# Editing a minibinder against RNA polymerase subunit sigma-70

The binder covers a mostly helical surface of RNA polymerase subunit sigma-70 from a Gammaproteobacteria bacterium. Nonpolar side chains lie among several arginines there, beside a short loop.

Target sequence: MSKRRLLADDELRRHLTREITSLRRYAMSLAGSINDADDLVQGTVERVLKSGLPAEAPKAWLVRVCKNLWIDELRKRKIRNHDVYIEEGEETTQVLDFVDNPVELAVEEVERHKAIAAALDRLSEDHRIILSMVVVEGLSYAQVAESLELPVGTVMSRVARARSNLRKQLGGEIP

Starting binder, with 63 residues and two helices: PRRRRRRRARRLWRRLRKRFRKQRAEDREIRGGDEDFDEEEEEFERIAEFLTEYLVMLEEADQ

Folding the sequences together gives this model.
Amino acid sequence: MSKRRLLADDELRRHLTREITSLRRYAMSLAGSINDADDLVQGTVERVLKSGLPAEAPKAWLVRVCKNLWIDELRKRKIRNHDVYIEEGEETTQVLDFVDNPVELAVEEVERHKAIAAALDRLSEDHRIILSMVVVEGLSYAQVAESLELPVGTVMSRVARARSNLRKQLGGEIP
Amino acid sequence: PRRRRRRRARRLWRRLRKRFRKQRAEDREIRGGDEDFDEEEEEFERIAEFLTEYLVMLEEADQ
């Protein structure tokens, strides 16, 4: 059982301030909507302020907390949807929040935005999580392995499959 | 109008690309350096640029 030293309170707050913009981008890449991403960031910050961050690799831990909260949220949504099973259309409506902002969007950008959103929506959550960690948060494979508690070889193979799946969703080429 | 968005996305991508390439070099050492790595890296960079543009789009929708 590993023993971890935590950041001091003022170090923790400074770290969160430095990472909040990156954390929000990561949350947006996971959730695909502004409202969900902001809720996820707030929940992550609240959890970390209570639990602390390890002094070693605080970014990997922060990313792990955020990912775990998102997985918990998805689990809760499946329970709510199974209670009634008439909610599919409402979830689609929320995913389109940024499409409801018509200001300054050209037709080409609307089509490109739709293609991006659709491709990300079709990835498994495992693949979306690992691409977001590597690309958006810029974690090395070793840092991802630590964050997910997986062997590095497993991380490498999952990244490769996530890339392949994204390529398939985009019709075989990245525009 | 859309040139401002593209310019902002290009600036963000330039910052992220340097870190991304450094990460790929480190990961190449872990992987053991194989012959097909370069084609996979080019595709991965296009994916990274694509996602960066998406994130800029989301941030501007927040304004």

All structures and binding outcomes here are computed, not measured. Each mutant edits the working design, meaning the best binder so far, and is compared with it.

## Glutamate 43 to methionine

Q: Binder Glu43 forms a salt bridge with target Arg167. What happens with methionine there?

A: The mutant is predicted to bind more weakly, and its placement is uncertain. Methionine keeps a long side chain but lacks the charge that probably holds this arginine.

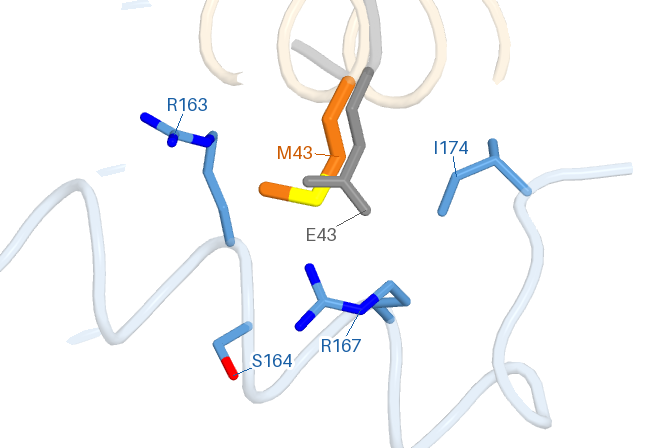
Glutamate 43 to methionine, overlaid on the earlier pose near target Arg163 and Arg167, with the old side chain gray, the new orange and target residues blue. Throughout, dashed lines are the polar contacts of just the one model drawn; the text follows the consensus of the predictions, so the two can differ.

## Isoleucine 30 to glutamate

Q: Binder Ile30 only grazes target Val152 and Met156. How does glutamate fare?

A: It is predicted to bind more weakly, with no reliable docking. A charge may be unwelcome beside nonpolar residues, though such faint contact explains little.

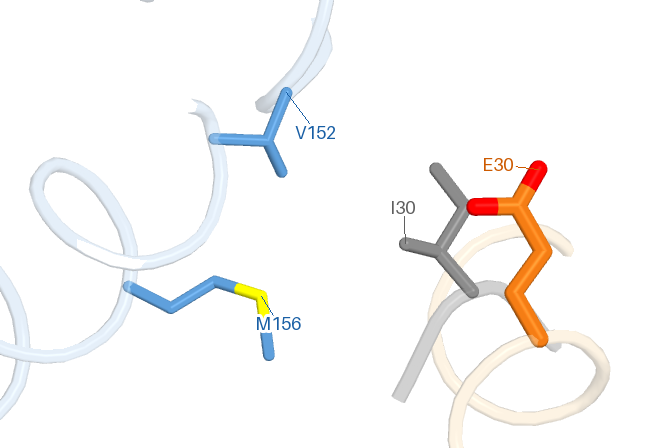
Isoleucine 30 to glutamate, near target Val152 and Met156.

## Glutamate 40 to arginine

Q: Binder Glu40 pairs with target Arg163. What does reversing its charge do?

A: Predicted binding weakens, and no clear bound arrangement emerges. Repulsion between arginines likely replaces the salt bridge.

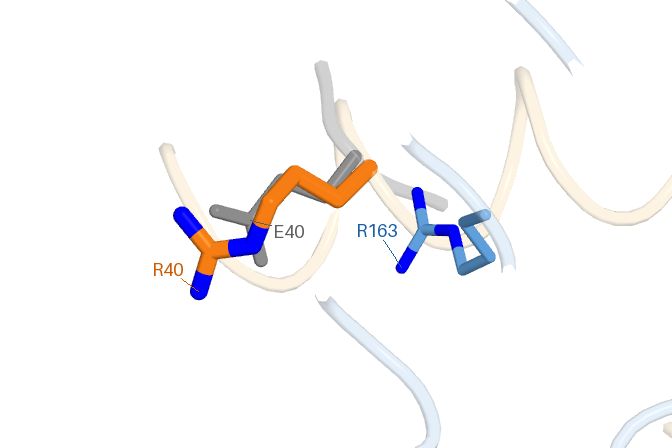
Glutamate 40 to arginine, beside target Arg163.

## Leucine 16 to methionine

Q: Binder Leu16, in the first helix, has no consistent target contact. Does methionine change anything?

A: This mutant is predicted to bind more tightly and becomes the working design. Met16 reaches target Val136, perhaps because its unbranched chain extends farther. Binder Arg6 and Arg19 also gain salt bridges to target Glu109 and Glu19, respectively, while binder Glu59 loses its bridge to target Arg25.

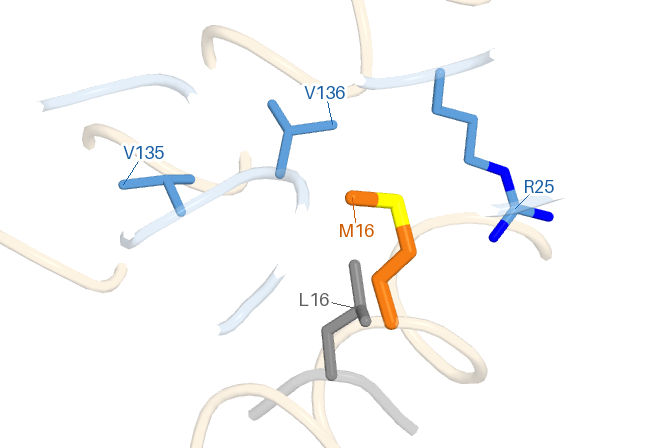
Leucine 16 to methionine, near target Arg25, Val135 and Val136.

## Phenylalanine 44 to aspartate

Q: In the second helix, binder Phe44 rests against target Val134, Val135, Val159 and Arg163. What if it becomes aspartate?

A: The binder is predicted to bind more weakly and cannot be placed reliably. Despite the nearby arginine, burying a charge among valines is probably costly.

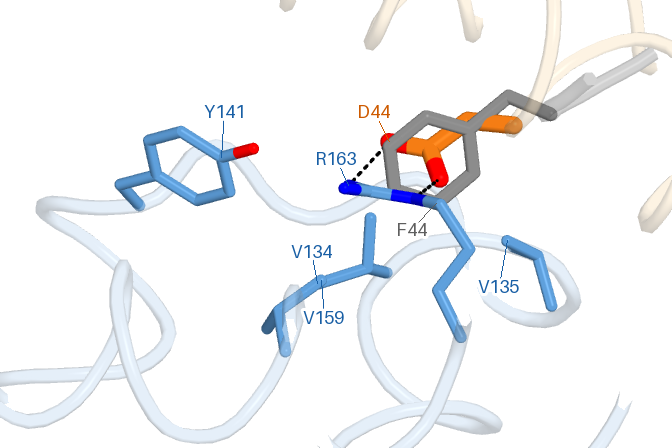
Phenylalanine 44 to aspartate, among target Val134, Val135, Val159 and Arg163.

## Leucine 55 to methionine

Q: Binder Leu55 touches target Arg25, Met28 and Ser29. How does methionine compare?

A: Weaker binding is predicted. Met55 trades target Ser29 for Val136, and the first helix loses contacts with target Leu139 and Tyr141. Leucine's branched shape may seat the binder better.

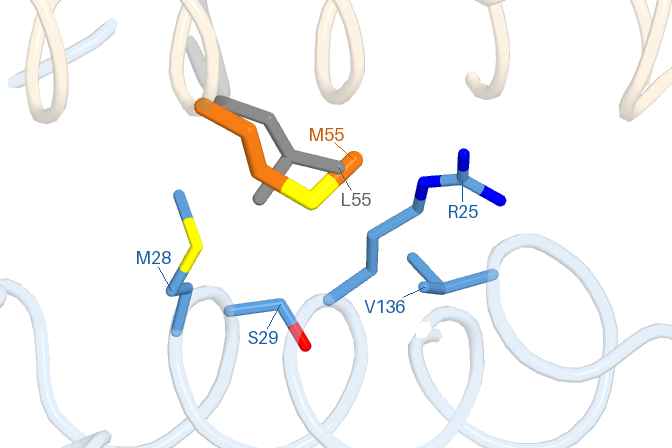
Leucine 55 to methionine, with target Arg25, Met28, Ser29 and Val136.

## Phenylalanine 50 to aspartate

Q: Binder Phe50 lies against target Ile116, Leu166 and Leu170. What does aspartate do here?

A: The mutant is predicted to bind more weakly, without a dependable pose. A short, charged group likely cannot replace the ring on this greasy patch.

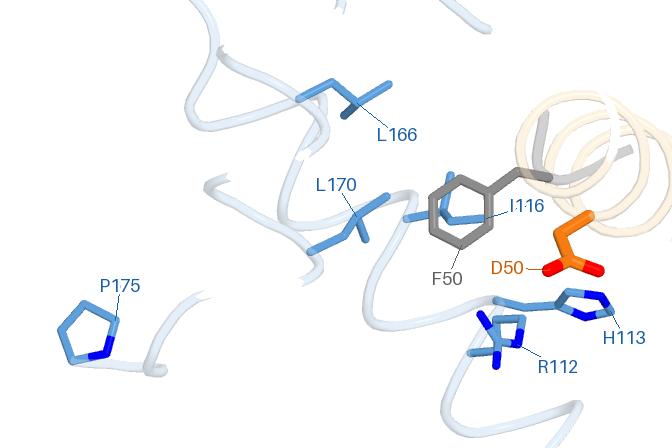
Phenylalanine 50 to aspartate, near target Ile116, Leu166 and Leu170.

## Methionine 16 to tyrosine

Q: Binder Met16 contacts target Val136. What follows when tyrosine replaces it?

A: Predicted binding is far weaker, and the placement is doubtful. The rigid ring may be too bulky for a space that accepts leucine or methionine.

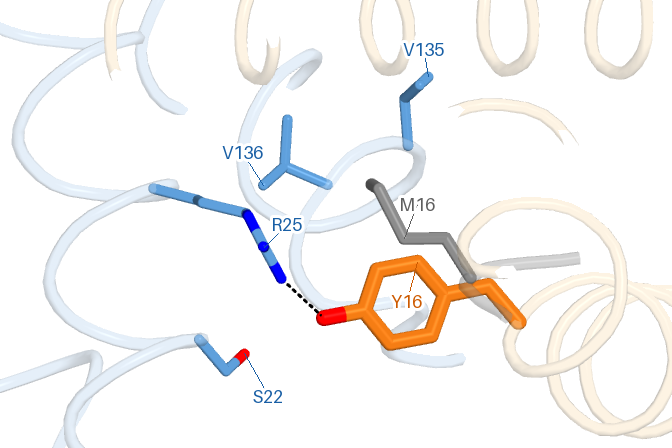
Methionine 16 to tyrosine, near target Ser22, Arg25 and Val136.

## Glutamate 53 to isoleucine

Q: Binder Glu53 leans on target Arg112 in a salt bridge. How does isoleucine fare?

A: This mutant is predicted to bind far more weakly, with no trustworthy pose. Losing the charge pair is a plausible cause.

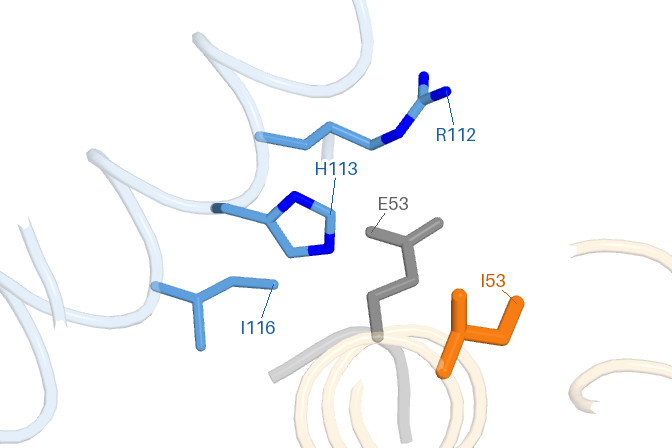
Glutamate 53 to isoleucine, beside target Arg112, His113 and Ile116.

## Phenylalanine 44 to leucine, leucine 51 to phenylalanine

Q: Binder Phe44 meets target Val134, Val135, Val159 and Arg163, while binder Leu51 meets target Leu120, Val135 and Val136. What if they swap side chains?

A: The mutant is predicted to bind far more tightly, and both edits enter the working design. Leu44 retains target Val134 and Arg163. Phe51 keeps leucine's partners and adds target Ser29 and Leu131. Its ring may fill this nonpolar hollow better, but neither edit can be credited alone.

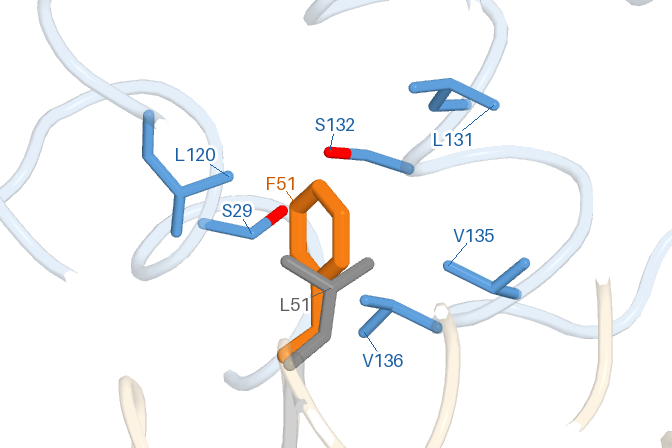
Leucine 51 to phenylalanine, among target Ser29, Leu120, Leu131, Val135 and Val136.

## Leucine 55 to glutamine, leucine 58 to tyrosine

Q: Binder Leu55 touches target Arg25, Met28 and Ser29, and binder Leu58 touches target Met28 and Gly32. What do these more polar replacements bring?

A: Binding is predicted to be much weaker. Gln55 hydrogen-bonds to target Arg25 but leaves Met28 and Ser29, while Tyr58 hydrogen-bonds to target Arg24 and Asp38. Such bonds compete with water and may not repay the lost packing.

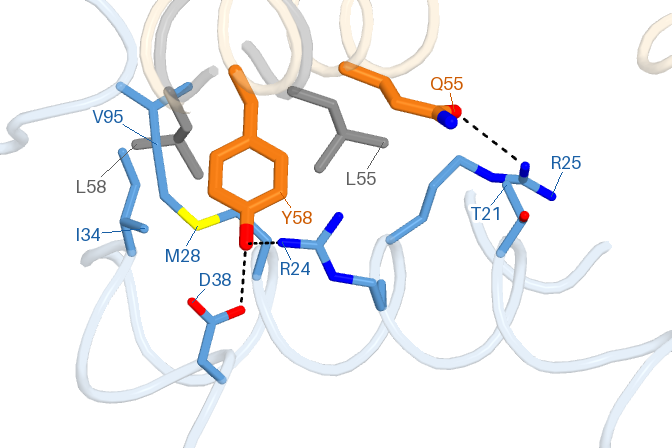
Leucine 55 to glutamine and leucine 58 to tyrosine, near target Arg24, Arg25, Met28 and Asp38.

## Glutamate 53 to aspartate, leucine 55 to arginine

Q: Binder Glu53 contacts target Arg112 and Ile116, and binder Leu55 contacts target Arg25, Met28 and Ser29. How do a shorter acid and a new positive charge fare?

A: Together they give a mutant predicted to bind far more weakly, in a shifted pose. Asp53 keeps the salt bridge but loses target Ile116, and Arg55 sits against target Arg25. Repulsion and reduced packing may both contribute.

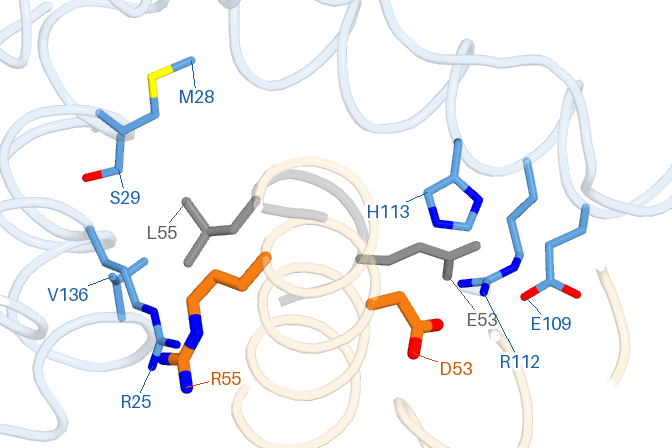
Glutamate 53 to aspartate and leucine 55 to arginine, near target Arg112 and Arg25.

## Aspartate 27 to leucine

Q: Binder Asp27 touches target Ser140 and hydrogen-bonds to the backbone of target Tyr141. What does leucine change?

A: It is predicted to bind more weakly. Leu27 still touches target Tyr141, but its side chain cannot hydrogen-bond, which probably loosens the hold beside the loop.

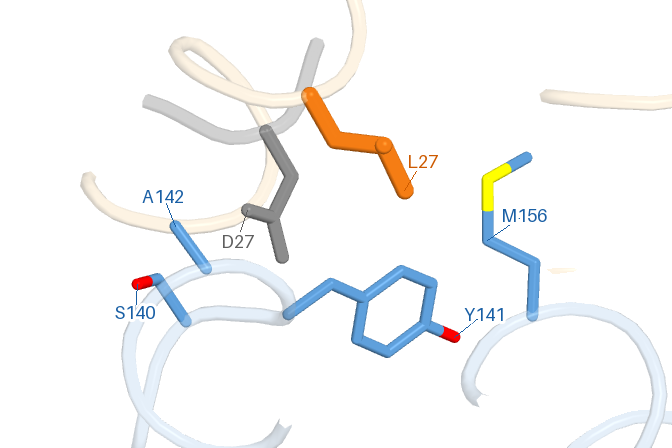
Aspartate 27 to leucine, beside target Ser140 and Tyr141.

## Glutamine 23 to asparagine

Q: Binder Gln23 lies along the target loop of Gly138, Leu139 and Ser140. What does shortening it do?

A: Tighter binding is predicted, so Asn23 joins the working design. It hydrogen-bonds to the target's Gly138 backbone and to Gln143, suggesting that the shorter chain positions its amide better.

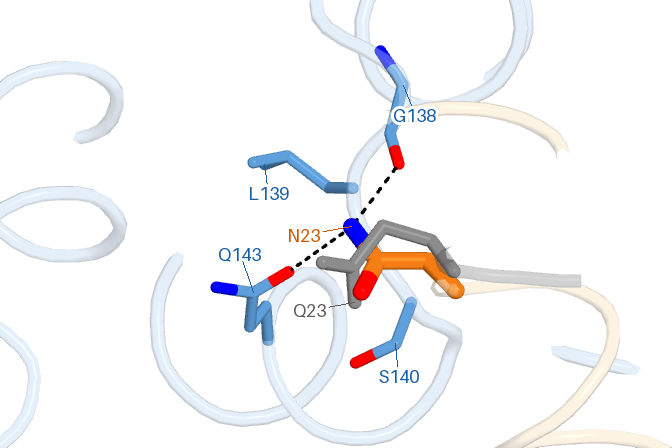
Glutamine 23 to asparagine, with target Gly138, Leu139, Ser140 and Gln143.

## Aspartate 27 to tyrosine, arginine 46 to glutamate

Q: Binder Asp27 and Arg46 hydrogen-bond to the target backbone at Tyr141 and Ile174, respectively. What happens when both change?

A: The mutant is predicted to bind far more weakly. Tyr27 rests on target Tyr141, and Glu46 just brushes target Ile174. Both backbone bonds disappear, and either loss could matter.

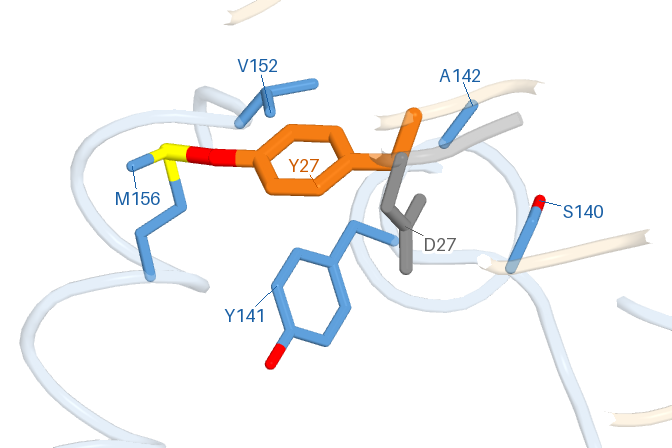
Aspartate 27 to tyrosine, near target Ser140, Tyr141 and Met156.

## Isoleucine 47 to leucine, glutamate 53 to lysine

Q: Binder Ile47 contacts target Val135, Arg163, Leu166 and Ile174, while binder Glu53 pairs with target Arg112. How does this combination fare?

A: Much weaker binding is predicted, and the binder shifts. Leu47 loses target Arg163, and Lys53 finds no lasting partner. Charge reversal is a likely contributor, given the earlier isoleucine result at 53, but the edits are not separated.

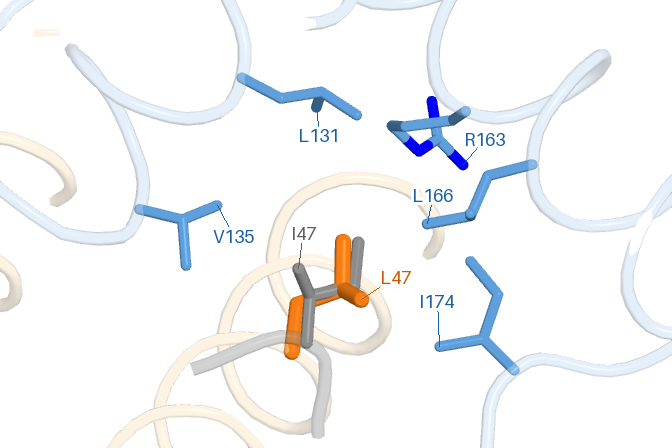
Isoleucine 47 to leucine, among target Val135, Arg163, Leu166 and Ile174.

## Arginine 5 to glutamine

Q: Binder Arg5 touches and hydrogen-bonds to target His113. What happens with glutamine?

A: Predicted binding is about the same, and the working design keeps Arg5. Gln5 makes the same contacts, so the charge seems dispensable.

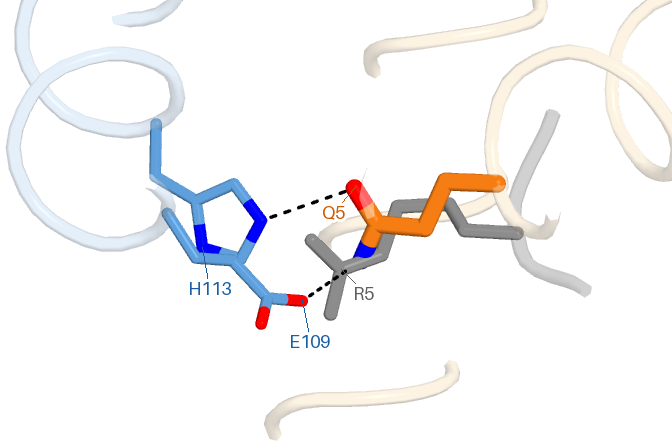
Arginine 5 to glutamine, near target Glu109 and His113.

## Arginine 46 to glutamate

Q: Binder Arg46 hydrogen-bonds to the backbone of target Ile174. What does glutamate do on its own?

A: The mutant is predicted to bind about as tightly, and Arg46 stays. Glu46 touches target Ile174 without the bond. This points to aspartate 27 to tyrosine as the main liability in the earlier pair.

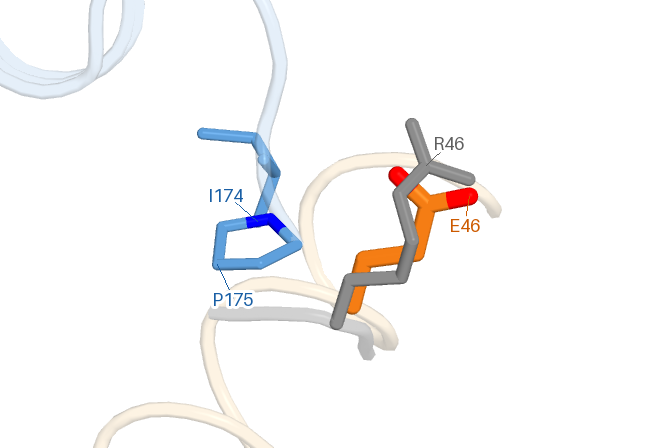
Arginine 46 to glutamate, beside target Ile174 and Pro175.

## The resulting design

The best design combines leucine 16 to methionine, glutamine 23 to asparagine, phenylalanine 44 to leucine and leucine 51 to phenylalanine. It is predicted to bind far more tightly than the starting binder.

Final sequence: PRRRRRRRARRLWRRMRKRFRKNRAEDREIRGGDEDFDEEEEELERIAEFFTEYLVMLEEADQ

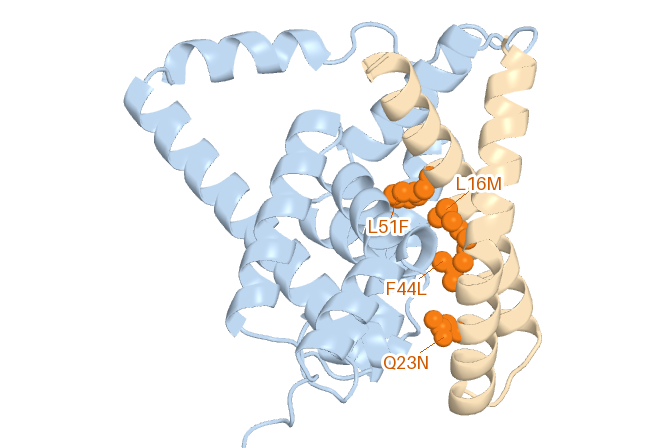
The final complex, with the target pale blue, the binder pale orange and the changed side chains as orange spheres.

## What this target wants

The predictions favor a nonpolar face on the binder's second helix: Phe50 against target Ile116 and Leu170, Leu44 together with Phe51 around target Val134 to Val136, and Leu55 against target Met28. On the first helix, flexible Met16 is preferred to leucine or tyrosine.

Around that face, they favor short hydrogen-bonding side chains, binder Asn23 and Asp27, along the target backbone from Gly138 to Tyr141. They also favor glutamates at binder positions 40, 43 and 53, facing target Arg163, Arg167 and Arg112. Binder positions 5 and 46 appear more tolerant.

The predictions disfavor acids at binder positions 30, 44 and 50, larger uncharged residues at 27, and positive replacements facing the target's arginines. Trading the binder's leucines at 55 and 58 together for polar residues is also disfavored, even though new hydrogen bonds form.